Designing an antibody Fv against a DUF6916 protein

This site asks a binder to cover greasy side chains while satisfying the polar groups beside them. The target, a DUF6916 domain-containing protein from Pseudoalteromonas, presents aromatic and aliphatic residues on its strands, with acidic loops alongside.

Target sequence: MEKFTFENVERTQGSIVKVAGQDGEVELRVSSVDRTKLNGEQWDAFRVLLKGSADEPLEQGIYRLTHDAFSDTELFLSPNSETEYEIYITTQK

Starting Fv: VH: QVQLVQSGAEVKKPGASVKVSCKASGYTFIDSVINWMRQAPGQGLEWMGWIYPKELAIKYADKFQGRVTFTLDTSISTAYMELSRLRSDDTAVYYCARSNPQGNWLDYWGQGTLVTVSS VL: DVVMTQSPLSLPVTLGQPASISCRSSQSLLGRSGDSYLHWYLQKPGQSPQLLIYKASNRFSGVPDRFSGSGSGTDFTLKISRVEAEDVGVYYCMQTRFSPYTFGQGTKLEIK

Predicted complex (target, then binder):
Amino acid sequence: MEKFTFENVERTQGSIVKVAGQDGEVELRVSSVDRTKLNGEQWDAFRVLLKGSADEPLEQGIYRLTHDAFSDTELFLSPNSETEYEIYITTQK
Amino acid sequence: QVQLVQSGAEVKKPGASVKVSCKASGYTFIDSVINWMRQAPGQGLEWMGWIYPKELAIKYADKFQGRVTFTLDTSISTAYMELSRLRSDDTAVYYCARSNPQGNWLDYWGQGTLVTVSS
Amino acid sequence: DVVMTQSPLSLPVTLGQPASISCRSSQSLLGRSGDSYLHWYLQKPGQSPQLLIYKASNRFSGVPDRFSGSGSGTDFTLKISRVEAEDVGVYYCMQTRFSPYTFGQGTKLEIK
């Protein structure tokens, strides 16, 4: 089982993830995967930047993400605009 | 009844750090987002960021990135906000407030914690 | 960032008269669900803010029915049908459609 880790998610850059909520499924492109300033000796921390179509803007919420690189995962999606979203992950080492 | 109880007022010198606690009760702590806001004397409200305990997901407002840290102690249903390298313009009342991850309106607020930064 | 603009910033009102506060956003706050992610808060003197209206028009539990919210997209209004002395304070609109979450400047309601 592949966890939603920086290493597994970083290799998805440029590819499509499926994002499923109550109103159906939307495709978003993984634009970047970056370590955050919290990342260090105590924390494994990163941010996933996702891009989508202005025709299907998503609201903030918990969505199921699907991609071959990781097991289906429910994550908190935070929209910056109608086309740009962020997911923040912080795991204590 | 949902309740958020914050730690007491603090007086700090410039360059110091402050850590404000927010103890939650009356709901399942990991199911809600905790937001942090501040309000300088006589000024409006400013959002500082949120933490979602279920995923330990954290968003800091860009203005505070690098100076603020949100942490949790889930065993006592408590959220913490630490602000470092304090300046006099960090003098404000700091609030925690609860929201759900859908829609994220702030339904219950802590009572506020006055942090005074003076030389 | 979504800029939230309130008007008026100062609102003197005679007791028992209606009051109206406007909030405009620089971007649409409308989601796929048809909801607008605009919320109204009252901060009474010396108190923390309290939720009045969420998602433009939904009155929060315990809020008197003299408070109502309307609007969609970018233009929103909070109305008080008959102002009471306990309504004194600063009213804020807040958007949670897009990060970072932002507040309006506040509208100070006073009894004249």
């Amino acid at each position: 089982m592949e966890k939603f880790t920086f290493e597994n998610v970083e290799r998805t850059q440029g590819s499509i993830v499926k994002v499923a909520g109550q109103d159906g499924e939307v495709e978003l492109r993984v634009s970047s995967v970056d370590r955050t300033k919290l990342n260090g000796e105590q924390w494994d921390a990163f941010r996933v930047l996702l891009k989508g179509s202005a025709d299907e803007p998503l609201e903030q919420g918990i969505y199921r993400l699907t991609h071959d690189a990781f097991s289906d995962t429910e994550l908190f999606l935070s929209p910056n605009s109608e086309t740009e979203y962020e997911i923040y992950i912080t795991t204590q080492k | 009844q949902v309740q958020l109880v914050q730690s007491g007022a603090e007086v700090k010198k410039p360059g110091a750090s402050v850590k404000v606690s927010c103890k939650a009760s009356g709901y399942t702590f990991i199911d809600s987002v905790i937001n942090w806001m501040r309000q300088a004397p006589g000024q409006g409200l400013e959002w500082m960021g949120w933490i979602y305990p279920k995923e330990l997901a954290i968003k800091y407002a860009d203005k505070f990135q690098g100076r603020v840290t949100f942490t949790l102690d889930t065993s006592i249903s408590t959220a913490y906000m630490e602000l470092s390298r304090l300046r006099s313009d960090d003098t404000a009342v700091y609030y925690c407030a609860r929201s759900n991850p859908q829609g994220n309106w702030l339904d219950y607020w802590g009572q506020g914690t006055l942090v005074t930064v003076s030389s | 960032d979504v800029v939230m603009t309130q008007s008026p910033l100062s609102l003197p009102v005679t007791l028992g008269q209606p009051a109206s506060i406007s909030c405009r956003s620089s971007q649409s706050l409308l989601g796929r669900s048809g909801d607008s992610y605009l919320h109204w808060y009252l901060q009474k003197p010396g108190q923390s803010p309290q939720l009045l209206i969420y998602k433009a028009s939904n009155r929060f539990s315990g809020v008197p029915d003299r408070f109502s919210g309307s609007g969609s997209g970018t233009d929103f209004t909070l109305k008080i049908s008959r102002v009471e002395a306990e309504d004194v304070g600063v009213y804020y609109c807040m958007q949670t459609r897009f990060s970072p979450y932002t507040f309006g400047q506040g509208t100070k309601l006073e009894i004249k």

Numbering runs sequentially along each chain. Every structure and outcome here comes from computation, and none from measurement. Each round modifies the parent, the best design so far, and only improvements are carried forward.

1. With light-chain Arg97 to Ser and Phe98 to Tyr, the binder is expected to bind far less tightly. In the parent, Arg97 hydrogen-bonds to the backbone of target Leu58, and Phe98 lies against target Pro79 through Glu82. The variant cannot be placed reliably on the target, so its contacts offer no explanation.

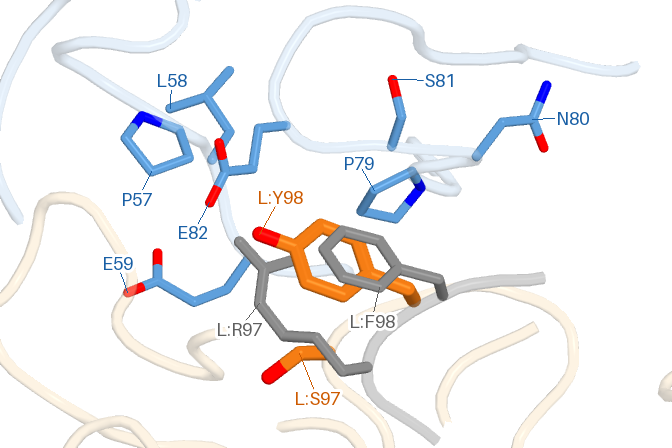
Light-chain Arg97 to Ser and Phe98 to Tyr, with old side chains gray, new ones orange, and target Pro57 to Glu59 and Pro79 to Glu82 blue. The close-ups each come from a single predicted structure, whose polar contacts are dashed; only those that persist from model to model count as bonds in the text.

2. Once heavy-chain Trp50 to Arg, heavy-chain Gly103 to Tyr and light-chain Gly31 to Glu are made, the predicted interaction is undermined. Arg50 still meets target Phe76, and Tyr103 only grazes target Gln60. Glu31, however, brings negative charge close to target Glu59, and neighbouring light-chain Arg32 loses hydrogen bonds. Repulsion plausibly contributes.

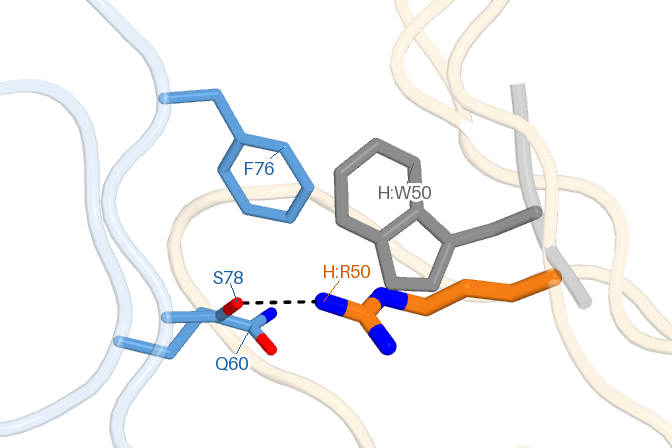
Heavy-chain Trp50 to Arg, with target Gln60, Phe76 and Ser78.

3. Heavy-chain Val33 to Ile with Gln102 to Asn yields a binder predicted to grip more firmly than the parent. The longer Ile33 rests on target Phe76, which valine hardly reaches, while the shorter Asn102 gains a hydrogen bond to the backbone of target Ile62. Either could be responsible, and both are kept.

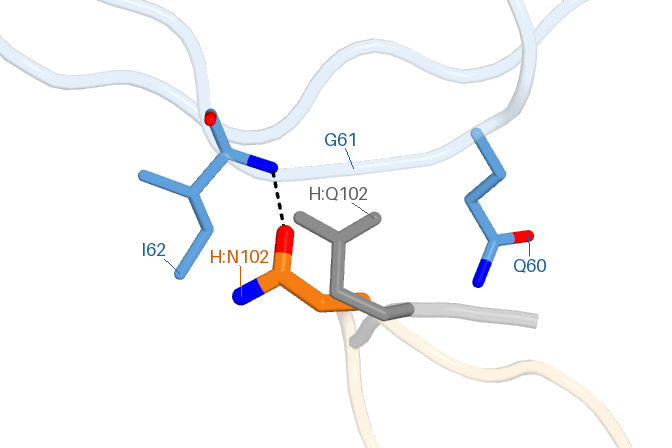
Heavy-chain Gln102 to Asn, with target Gln60, Gly61 and Ile62.

4. With heavy-chain Pro101 to Gln and Asn104 to Tyr, binding is expected to weaken. Pro101 covers target Ile62 and Phe76, and its backbone bonds to target Gln60, whereas Gln101 makes no lasting contact. Tyr104 extends onto target Gly61 and Phe76, apparently without making up the loss.

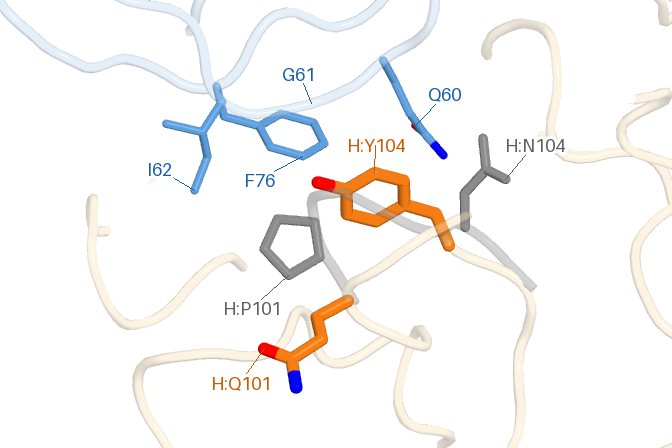
Heavy-chain Pro101 to Gln and Asn104 to Tyr, with target Gln60, Gly61, Ile62 and Phe76.

5. Once heavy-chain Glu55 to Gln is made, the modelled interaction is strengthened. Gln55 retains the hydrogen bond to the backbone of target Phe76, adds one to that of Tyr88, touches target Leu75 and pairs backbone to backbone with target Thr90. An amide donates as well as accepts hydrogen bonds, which probably suits these strands better than a carboxylate. Gln55 joins the parent.

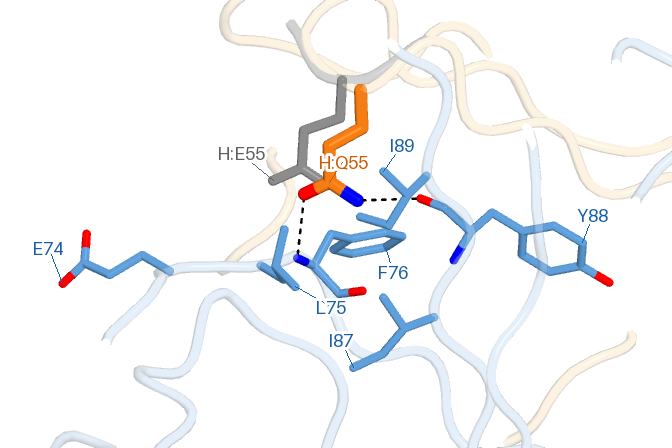
Heavy-chain Glu55 to Gln, with target Leu75, Phe76, Tyr88 and Ile89.

6. Combining heavy-chain Tyr52 to Phe and Gln55 to Asp with light-chain Phe98 to His yields a much weaker predicted grip. Asp55, short and charged, gives up the bonds to the backbone of target Phe76 and Tyr88. Phe52 loses target Ile62, and His98 merely brushes target Glu82. These losses cannot be weighed separately.

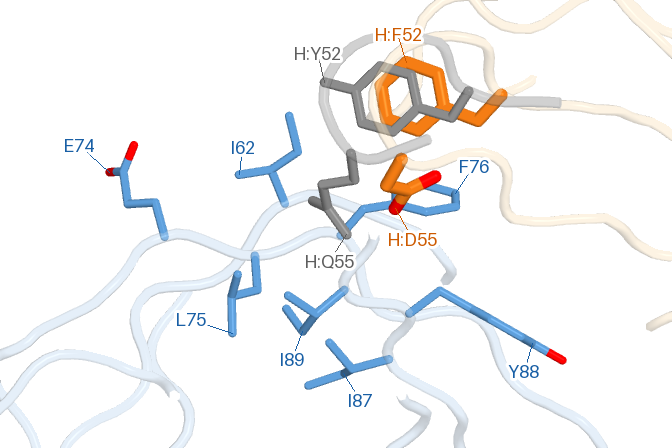
Heavy-chain Tyr52 to Phe and Gln55 to Asp, with target Ile62, Leu75, Phe76 and Tyr88.

7. With heavy-chain Leu56 to Ile, heavy-chain Asn102 to Gln and light-chain Phe98 to Tyr, the binder is expected to bind about as tightly. Ile56 keeps target Thr90 and trades target Leu38 for Trp43. Gln102 still touches target Ile62 but loses its hydrogen bond, and Tyr98 covers the same stretch as phenylalanine. The parent stands.

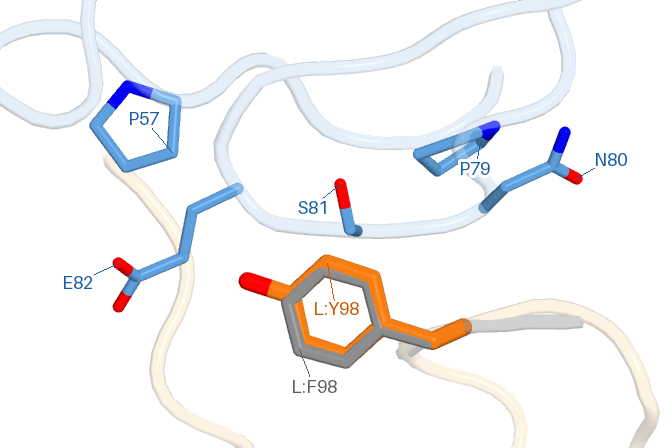
Light-chain Phe98 to Tyr, with target Pro57 and Pro79 through Glu82.

8. Once heavy-chain Lys59, heavy-chain Pro101 and light-chain Ser99 all change to Leu, the predicted interaction is severely undermined. Leu101 and Leu99 preserve the old contacts, but Leu59, now against target Tyr88, cannot form lysine's salt bridge with target Glu86. Heavy-chain Gln55 also loses part of its hydrogen bonding. These polar losses may explain the drop.

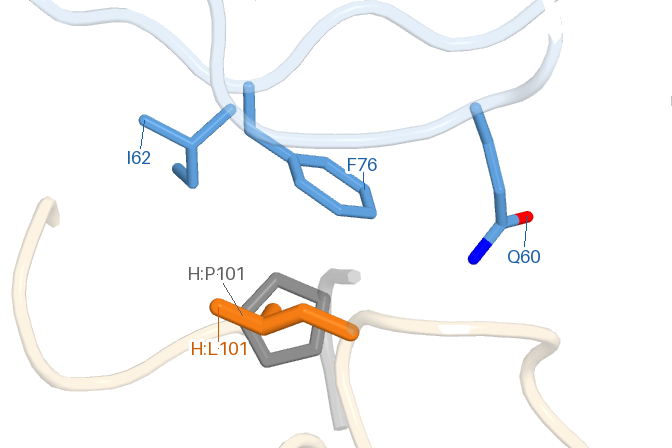
Heavy-chain Pro101 to Leu, with target Gln60, Ile62 and Phe76.

9. Heavy-chain Trp105 to Tyr yields a binder predicted to grip about as firmly as the parent. Neither ring at this CDR-H3 position engages the target consistently, which fits the outcome. Trp105 stays.

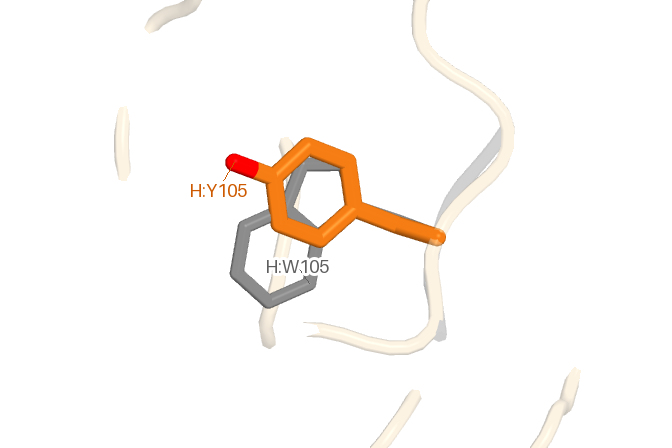
Heavy-chain Trp105 to Tyr, with no target residue near enough to draw.

10. With heavy-chain Tyr52 to Arg and Leu56 to Ile, looser binding is expected. Arg52 keeps target Phe76 but loses Ile62, and heavy-chain Gln55 lets go of target Leu75 and Phe76. Since Ile56 appears in the neutral round 7, the likelier cause is a flexible cation replacing a ring over this hydrophobic patch.

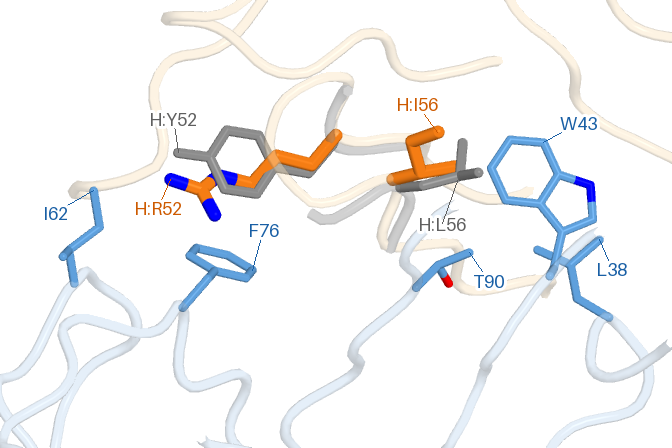
Heavy-chain Tyr52 to Arg and Leu56 to Ile, with target Leu38, Trp43, Ile62, Phe76 and Thr90.

11. Once light-chain Tyr37 to Arg and Arg97 to Ser are made, the computed interaction is weakened. Arg37 replaces tyrosine's hydrogen bond to target Glu59 with a salt bridge, but Ser97 loses the bond to the backbone of target Leu58. Ser97 also features in round 1, suggesting that arginine's reach matters, though neither round isolates it.

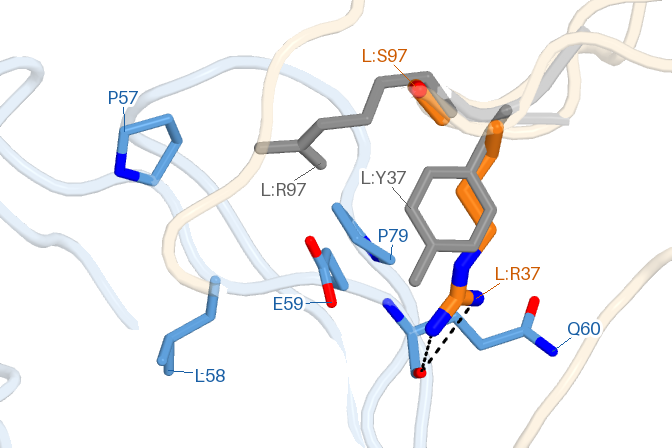
Light-chain Tyr37 to Arg and Arg97 to Ser, with target Leu58, Glu59, Gln60 and Pro79.

12. Heavy-chain Pro101 to Ala yields a binder predicted to hold less firmly. Alanine still contacts target Ile62 and Phe76, but its backbone no longer bonds to target Gln60. Proline's ring may help shape CDR-H3 for that bond, although leucine also retains it in round 8.

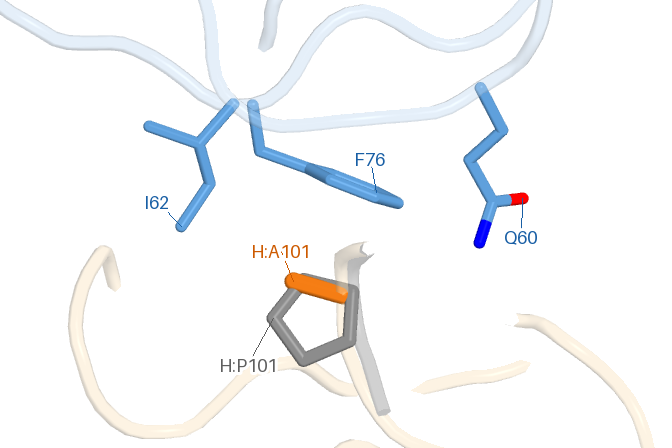
Heavy-chain Pro101 to Ala, with target Gln60, Ile62 and Phe76.

13. With light-chain Phe98 to Pro, the binder is expected to bind less tightly. Coverage of target Pro79 through Glu82 shrinks to Ser81, and light-chain Ser33 and Tyr37 lose hydrogen bonds to target Glu59. This stretch seems to favor a broad, six-membered aromatic ring.

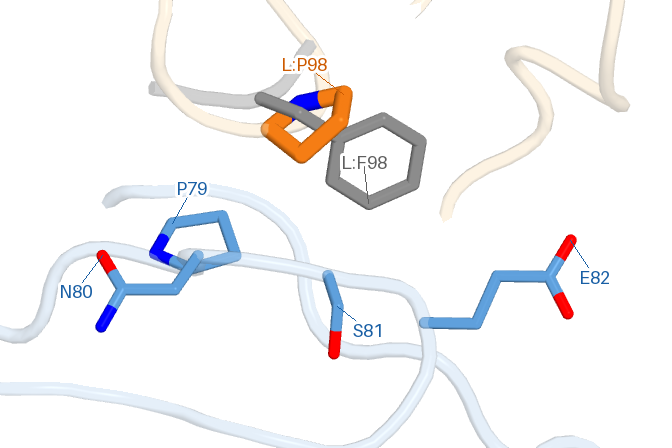
Light-chain Phe98 to Pro, with target Pro79 through Glu82.

14. Once heavy-chain Ile58 to Trp is made, the modelled interaction is undermined. Isoleucine only skims target Tyr88. Tryptophan reaches target Leu38, but heavy-chain Leu56 loses that same contact. The bulky ring may disturb CDR-H2, though the contacts alone do not settle this.

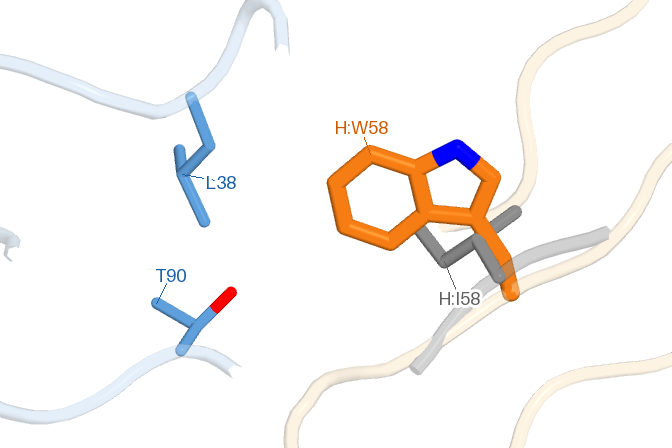
Heavy-chain Ile58 to Trp, with target Leu38 and Thr90.

15. Combining heavy-chain Ala57 to Gly and Asn104 to Gly with light-chain Ser99 to Ala yields a firmer predicted grip. Gly57 and Gly104 make less contact than before with target Tyr88 and Gln60 respectively, while Ala99 keeps the backbone pairing with target Pro79. The contacts do not explain the gain, though glycine may let the loops settle more easily. All three enter the parent.

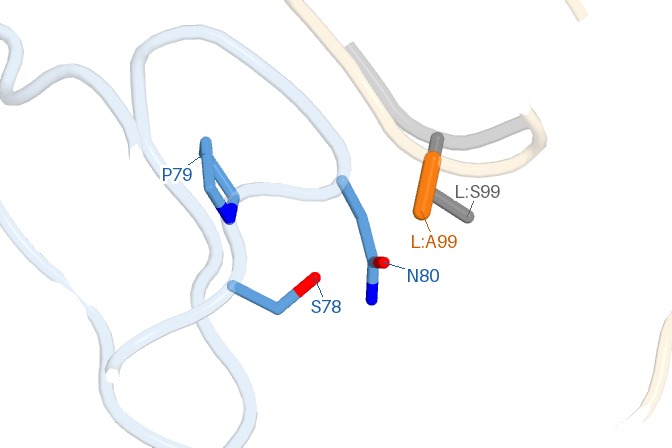
Light-chain Ser99 to Ala, with target Ser78, Pro79 and Asn80.

16. With heavy-chain Ile58 to Val, binding is expected to stay about the same. Both branched residues sit at the fringe of the interface, scarcely meeting target Tyr88, so there seems little to lose by trimming. Ile58 remains.

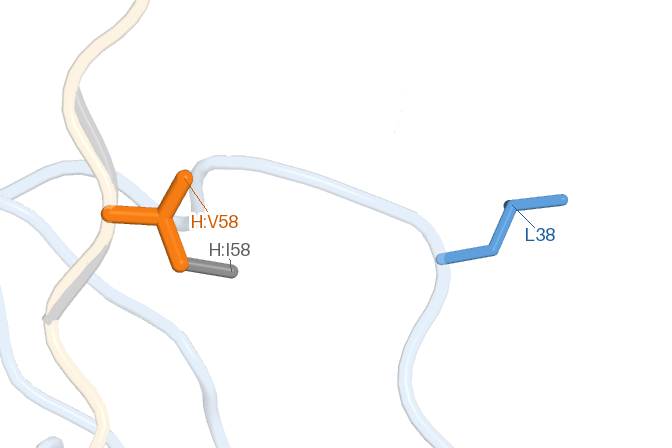
Heavy-chain Ile58 to Val, with target Leu38.

17. Once heavy-chain Gln55 to Val, heavy-chain Ile58 to Trp and light-chain Arg97 to Trp are made, the predicted interaction is greatly weakened. Val55 has no amide to bond with the backbone of target Phe76 and Tyr88. Trp97 lies against target Pro57 and Glu59 but forfeits the bond to target Leu58. Trp58, unfavorable alone in round 14, may add to the cost.

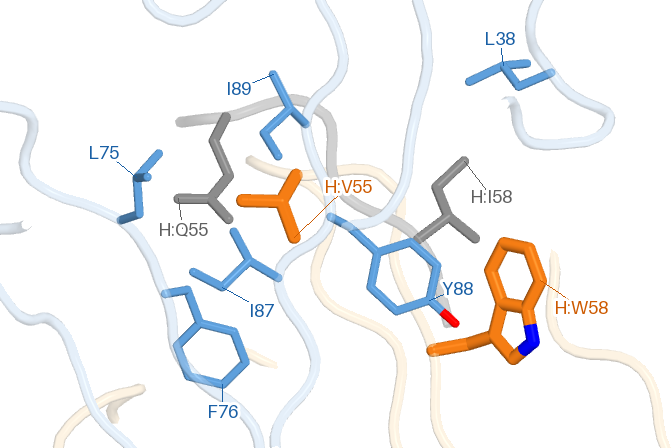
Heavy-chain Gln55 to Val and Ile58 to Trp, with target Leu38, Leu75, Phe76 and Tyr88.

The best design comes from round 15 and is predicted to bind far more tightly than the start, with a confidently modelled interface. It carries heavy-chain Ile33, Gln55, Gly57, Asn102 and Gly104, and light-chain Ala99.

Final Fv: VH: QVQLVQSGAEVKKPGASVKVSCKASGYTFIDSIINWMRQAPGQGLEWMGWIYPKQLGIKYADKFQGRVTFTLDTSISTAYMELSRLRSDDTAVYYCARSNPNGGWLDYWGQGTLVTVSS VL: DVVMTQSPLSLPVTLGQPASISCRSSQSLLGRSGDSYLHWYLQKPGQSPQLLIYKASNRFSGVPDRFSGSGSGTDFTLKISRVEAEDVGVYYCMQTRFAPYTFGQGTKLEIK

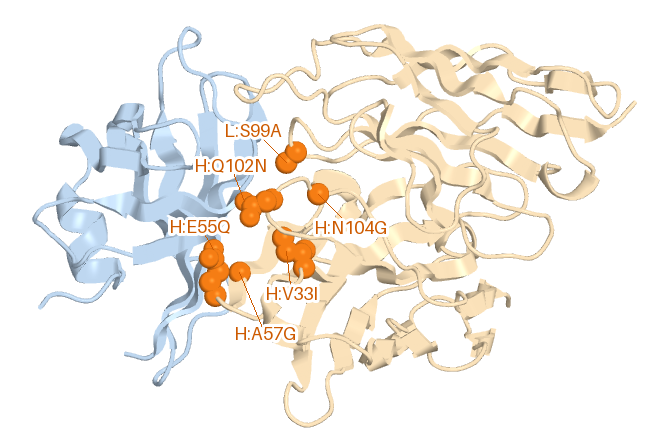
The whole final complex, with the target pale blue, the binder pale orange and side chains that differ from the start as orange spheres.

The predictions favor a hydrophobic cover for target Phe76, built from heavy-chain Ile33, Trp50, Tyr52 and Pro101. Around it they favor amides that bond to the target's backbone, most clearly heavy-chain Gln55 and less certainly Asn102. The target's polar side chains have matching partners: heavy-chain Lys59 for Glu86, light-chain Ser33 and Tyr37 for Glu59, and light-chain Tyr101 for Gln60. The light chain also appears to do best with Arg97 reaching the backbone of target Leu58, and with Phe or Tyr at position 98. Small residues at heavy-chain 57 and 104 and light-chain 99 are favored as a set.

The predictions directly disfavor Ala at heavy-chain 101, Trp at heavy-chain 58 and Pro at light-chain 98. Combined substitutions also caution against placing an acid beside target Glu59, replacing the rings over target Phe76 with arginine, or exchanging the binder's polar anchors for purely hydrophobic contact.